Designing a minibinder for bacterial epoxyqueuosine reductase QueH

Target sequence: MKILVHICCAPCAVYPFYKLKHDFEEVMGFWYNPNIHPFLEYQRRLEAVKVWAEKEEMRVIYRDEYDIKKFLRQVVYRESQRCLFCYYERLEKTAIFARRGKFDYFSSTLFLSPHQDQELLKTVIEAISKEYGVKPYLERIEGGWRKGIELSKKMKLYRQEYCGCIYSEEERYRKKYQEKRNR

Starting binder, 66 residues: QKKAGKLSAKVIKIIAEKLKSYMSGGFKDDFTKRLLKVLFRNMSPDDYEKVKKHAGFSLDEFLALQ

The two are predicted to dock like this:
Amino acid sequence: MKILVHICCAPCAVYPFYKLKHDFEEVMGFWYNPNIHPFLEYQRRLEAVKVWAEKEEMRVIYRDEYDIKKFLRQVVYRESQRCLFCYYERLEKTAIFARRGKFDYFSSTLFLSPHQDQELLKTVIEAISKEYGVKPYLERIEGGWRKGIELSKKMKLYRQEYCGCIYSEEERYRKKYQEKRNR
Amino acid sequence: QKKAGKLSAKVIKIIAEKLKSYMSGGFKDDFTKRLLKVLFRNMSPDDYEKVKKHAGFSLDEFLALQ
């Protein structure tokens, strides 16, 4: 059986891919993250995945696309719904590639992090799964957050500080800045 | 029979606000249209009714504008 797994970042991929090798004859990664901002952060996360994949001899399909204009146009006056767009875009593309490549399952390392909206993610992947006829696989990914952190530190992988989009970057660092101002 | 999923009020609100902004705004893009179609096709009737109530628009109204 074959699985295609969307990779949001290298630290999020380490633990799930290690475990999935025991469940599947073929485990392949899929890079598609057009909404990691700014461009230099996008490049840094992509390079970390390439380094990890080379070290682990992991096959990864790379969709090297950065599309800030589409993202901004999609979320202007709808910023509260930006994660729905971002989850859907990445999971839909993963499912399309999984169907074309005759994978039995698809998933995403997005399911690893407790900082993602897991109920929304599950809603989106289930709808996409039924629409495109590719099964979701969430075992070995859910609940692996702590182990993923430990492994990524031992491998000295680049560890990002925010989800990826410019709004998540602002949320992360604006709070720190405001706390300093209020002293 | 399909197992009825229950979406949280938060997820219902996110989807309903997406539908509302699509129906009420001037920006009607094909990507959002496809996203909404996929979600509605795969949503339980109970959850759909909650989305409809929050958004103020029905699936029929959404499809008719297409």

The site on QueH is mostly helical. The target's Leu84, Phe85, Tyr88, Leu120 and Ala127 offer nonpolar surface, alongside its acidic Glu92, Glu119 and Glu131 and a loop bearing Arg78. The binder meets it with two helices and nearby loops.

Every structure and binding outcome here is predicted from a model, not measured. Each variant makes swaps in the parent sequence, the best binder so far, and replaces it only by coming out ahead.

1. Problem: The binder's loop residue Phe27 touches target Arg73 and makes a backbone hydrogen bond to Arg78. Its Asn42, in helix 2, hydrogen-bonds to the backbone of target Ala127 and touches Lys130. What do F27E and N42F do together? Solution: The pair is predicted to be neutral. Binder Glu27 has no lasting contact, while Phe42 lies against target Glu126 and Ala127. Losses and gains may cancel.

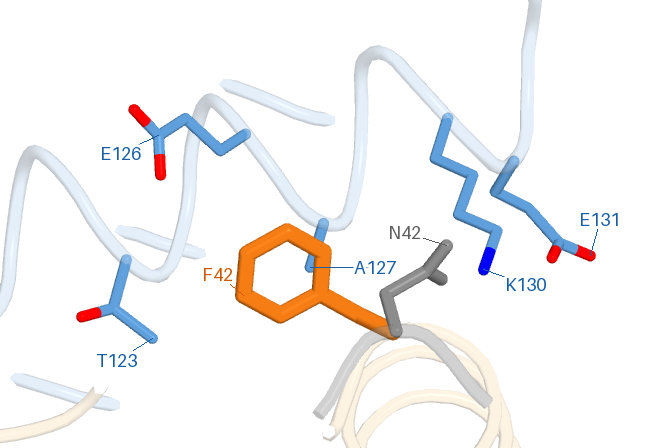
N42F with target Glu126, Ala127 and Lys130; the old side chain is gray, the new one orange and target residues blue. Throughout, dashed lines are the polar contacts of just the one model drawn; the text goes by what most predictions agree on, which may be fewer bonds.

2. Problem: Phe31, in the binder's helix 2, rests on target Phe85, Tyr88 and Glu89. How does F31M fare? Solution: It comes out level in the prediction. Methionine still reaches target Phe85 and Tyr88, suggesting that a flexible nonpolar chain can stand in for the ring.

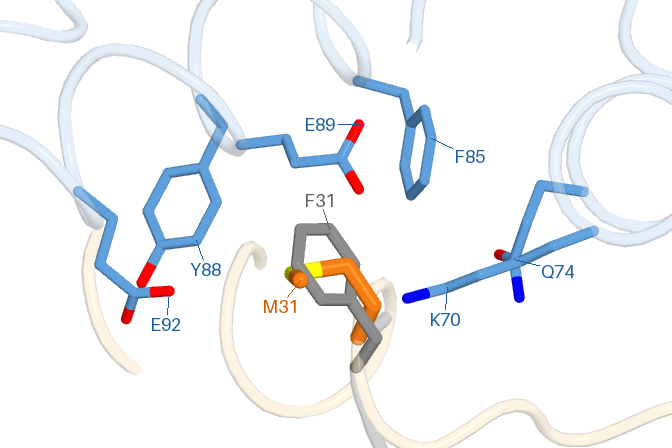
F31M with target Phe85, Tyr88 and Glu89.

3. Problem: Lys18, in the binder's helix 1, contacts target Gln81 and Leu84 and sits near the likewise positive Arg78. What follows from K18E? Solution: The swap is predicted to be neutral. Glutamate forms a salt bridge with target Arg78 and touches Leu84 and Phe85. It gives up packing and a backbone hydrogen bond with Gln81, which may offset the better charge match.

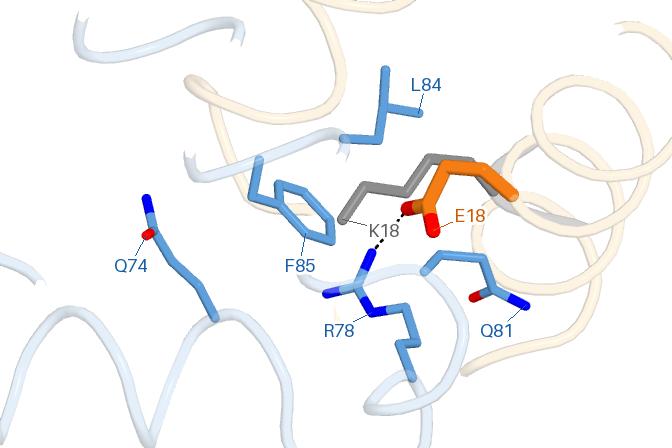
K18E with target Arg78, Gln81, Leu84 and Phe85.

4. Problem: Leu39, in the binder's helix 2, leans on target Leu84. What is the effect of L39Q? Solution: It is predicted to be strongly deleterious. The model cannot place the binder reliably, so the new contacts are unknown. A polar amide is probably costly to bury against this nonpolar patch.

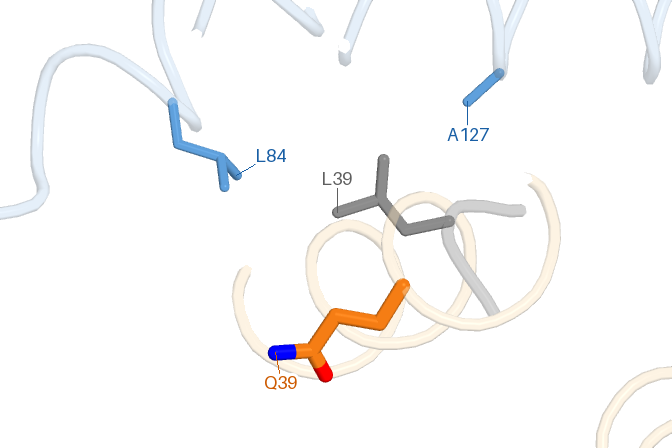
L39Q with target Leu84 and Ala127.

5. Problem: Starting again from binder Leu39 against target Leu84, what does L39Y do? Solution: This variant comes out far behind in the prediction. Tyrosine touches target Leu84, Thr123, Val124 and Ala127, hydrogen-bonding to Thr123 and the Val124 backbone, while binder Asn42 loses its packing against target Ala127. The added contacts do not explain the drop; perhaps the bulky, polar-tipped ring disturbs how the helix sits.

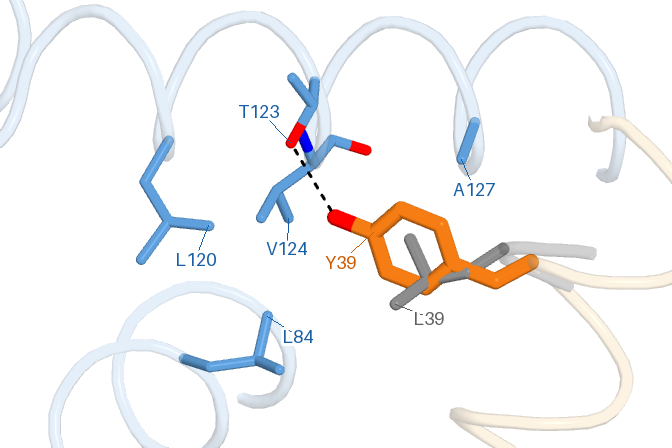
L39Y with target Leu84, Thr123, Val124 and Ala127.

6. Problem: Val11, in the binder's helix 1, nestles against target Glu119, Leu120 and Thr123. How does V11A compare? Solution: It is predicted to be deleterious. Alanine only grazes target Leu120 and Thr123, and is likely too small to cover the surface that valine buries.

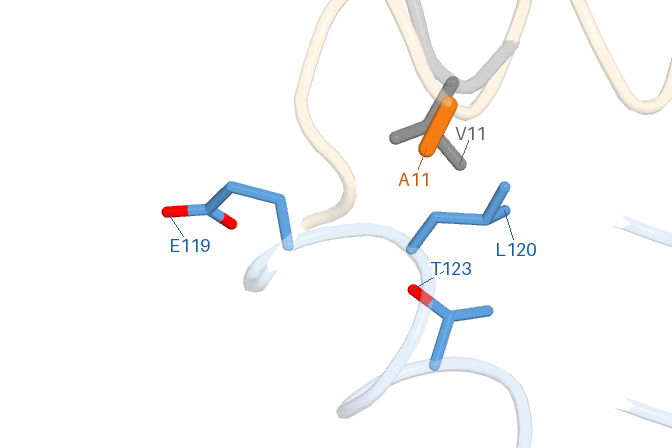
V11A with target Glu119, Leu120 and Thr123.

7. Problem: Binder Asn42 contacts target Ala127 and Lys130, with a hydrogen bond to the Ala127 backbone. What happens with N42H? Solution: The swap is predicted to be beneficial and joins the parent sequence. Histidine keeps both neighbors, trades the backbone bond for one to target Glu131, and also lies against that glutamate. A ring that can both pack and hydrogen-bond plausibly suits this partly charged spot.

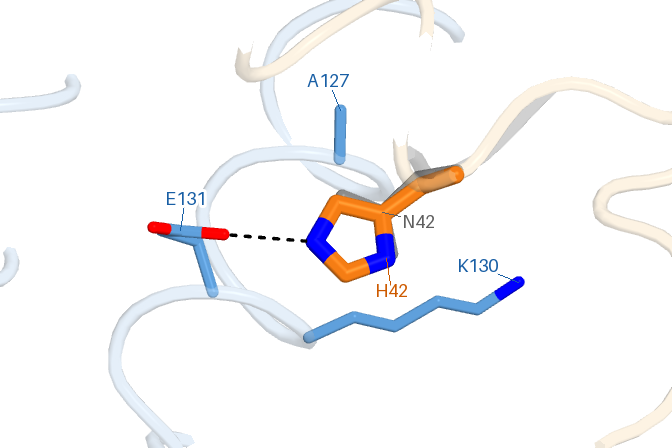
N42H with target Ala127, Lys130 and Glu131.

8. Problem: Arg34, in the binder's helix 2, forms a salt bridge with target Glu92. What does R34P bring? Solution: The variant comes out behind in the prediction. Proline merely brushes target Tyr88, the bridge disappears, and binder Phe31 leaves target Tyr88 and Glu89. Both the missing charge and proline's tendency to distort helices may contribute.

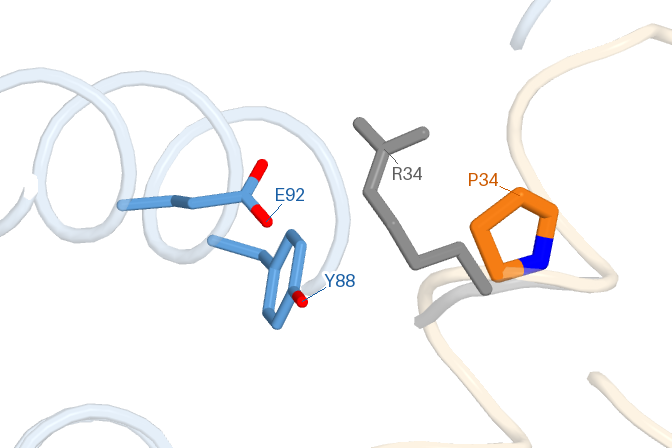
R34P with target Tyr88 and Glu92.

9. Problem: The binder's loop residue Asp29 hydrogen-bonds to target Gln74 and pairs with Arg78, while binder Phe31 covers target Phe85, Tyr88 and Glu89. How do D29P and F31D fare together? Solution: They are predicted to be deleterious. Binder Pro29 touches target Gln74 without those polar links, and binder Asp31 leaves the aromatic patch for a salt bridge with target Lys70. Either loss could be responsible.

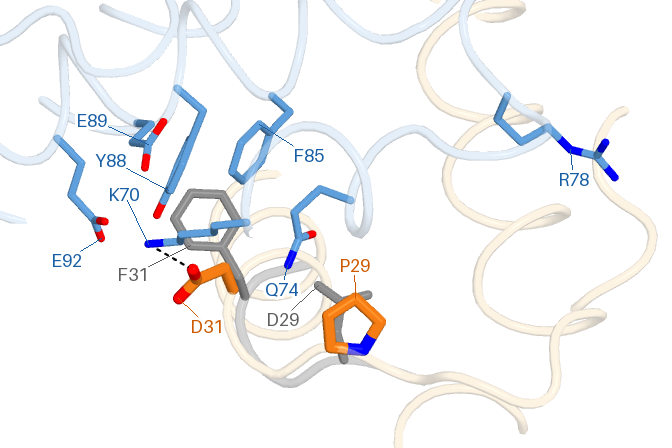
F31D and D29P with target Lys70, Gln74, Arg78, Phe85 and Tyr88.

10. Problem: In the binder's helix 2, Leu35 rests on target Leu84 and Tyr88, and His42 meets target Ala127, Lys130 and Glu131. What results from L35M with H42N? Solution: The pair comes out behind in the prediction. Methionine keeps leucine's partners; asparagine hydrogen-bonds to target Glu131 but does not pack against it. Undoing the earlier histidine gain could explain the result, leaving the effect of L35M unresolved.

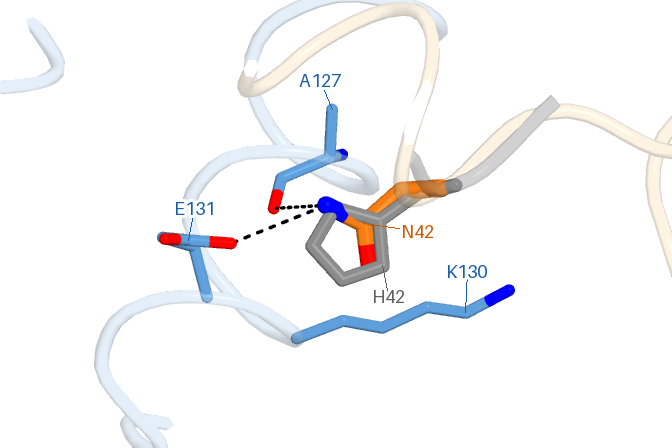
H42N with target Ala127, Lys130 and Glu131.

11. Problem: With binder Phe31 on target Phe85, Tyr88 and Glu89, what does F31L change? Solution: The swap is predicted to be neutral. Leucine reaches the same residues. As with methionine, nonpolar bulk seems sufficient without an aromatic ring.

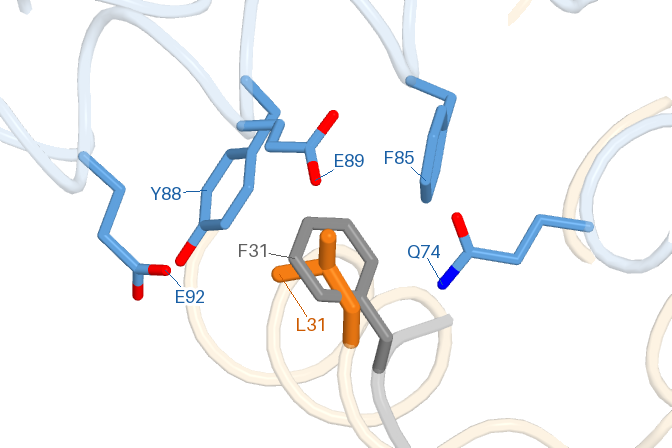
F31L with target Phe85, Tyr88 and Glu89.

12. Problem: Glu17, in the binder's helix 1, lies against target Gln81. Where does E17A land? Solution: It comes out about even with the parent sequence in the prediction. Alanine still touches target Gln81, so the acidic group probably adds little.

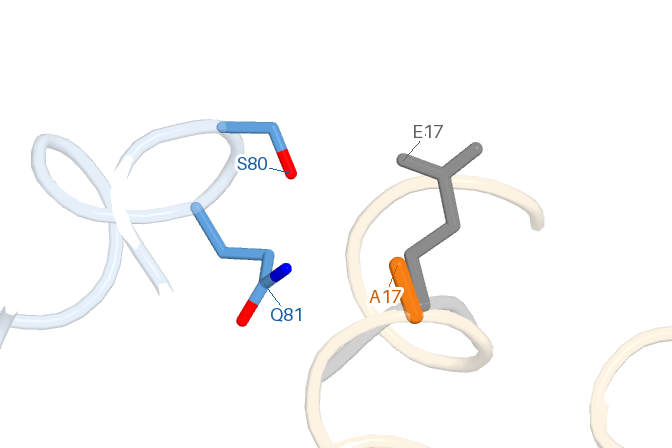
E17A with target Ser80 and Gln81.

13. Problem: Binder Leu39 contacts target Leu84. How does L39I perform? Solution: It is predicted to be neutral. Isoleucine preserves that contact. Set beside glutamine and tyrosine, this suggests a need for a nonpolar side chain of about leucine's size.

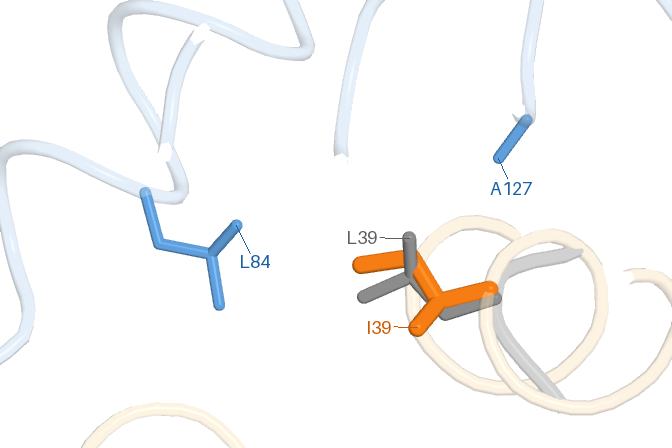
L39I with target Leu84 and Ala127.

14. Problem: The binder's loop residue Lys3 skims target Lys130, and its Tyr22, in helix 1, scarcely reaches target Arg78. What do K3N and Y22D do? Solution: The variant comes out ahead in the prediction, and both swaps enter the parent sequence. Binder Asn3 has no stable partner, but Asp22 forms a salt bridge with target Arg78, and binder Phe27 settles onto target Val76, Tyr77 and Arg78. Closer engagement of this loop is the likely reason, though neither swap is tested alone.

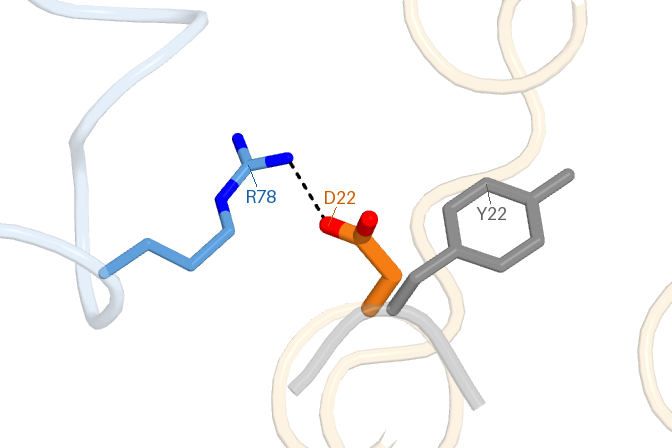
Y22D with target Arg78.

15. Problem: Binder Lys18 touches target Gln81 and Leu84 near Arg78, and binder Asp29 hydrogen-bonds to target Gln74. What comes of K18M with D29P? Solution: The pair is predicted to be strongly deleterious. Methionine spreads across target Arg78, Gln81, Leu84 and Phe85, but proline loses the Gln74 bond, and binder Phe27 no longer packs against target Tyr77 and Arg78. Both variants containing D29P fall behind, hinting that proline misshapes the binder's loop, although neither isolates it.

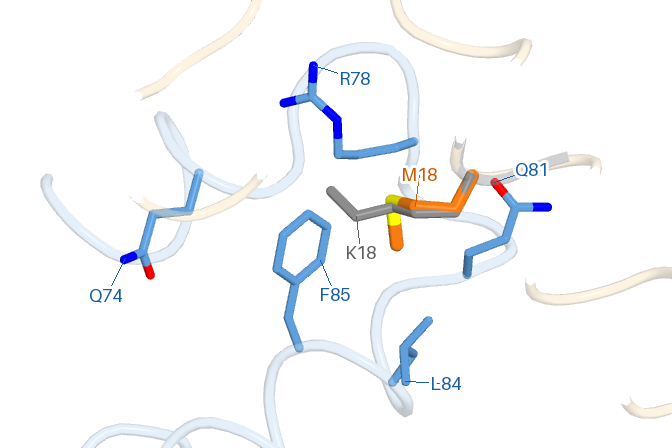
K18M with target Arg78, Gln81, Leu84 and Phe85.

The best design carries K3N, Y22D and N42H, and comes out ahead of the start with a confidently predicted interface: QKNAGKLSAKVIKIIAEKLKSDMSGGFKDDFTKRLLKVLFRHMSPDDYEKVKKHAGFSLDEFLALQ

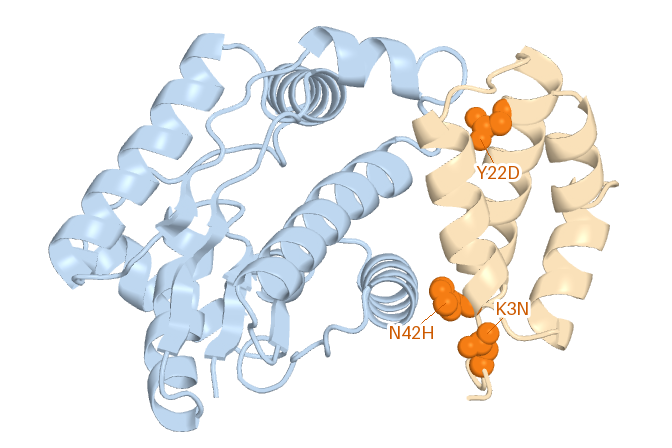
The final complex, with the target pale blue, the binder pale orange and side chains that differ from the start as orange spheres.

The predictions favor a well-fitted nonpolar center on this target. Binder position 39 suits leucine or isoleucine against target Leu84, and position 11 prefers valine to alanine beside target Leu120 and Thr123. Binder position 31 accepts phenylalanine, leucine or methionine over target Phe85 and Tyr88. The binder's Ile14, Leu35 and Val38 complete this surface, though none is varied alone.

Around that center, the predictions favor complementary polar groups on the binder: histidine at 42 against target Glu131, arginine at 34 opposite target Glu92 and, on evidence from paired swaps only, aspartates at 22 and 29 facing target Arg78 and Gln74, respectively. They argue against polar or oversized residues at 39, a smaller one at 11, proline at 34 and, less certainly, proline at 29 or aspartate at 31. An extra contact or salt bridge does not by itself ensure better predicted binding.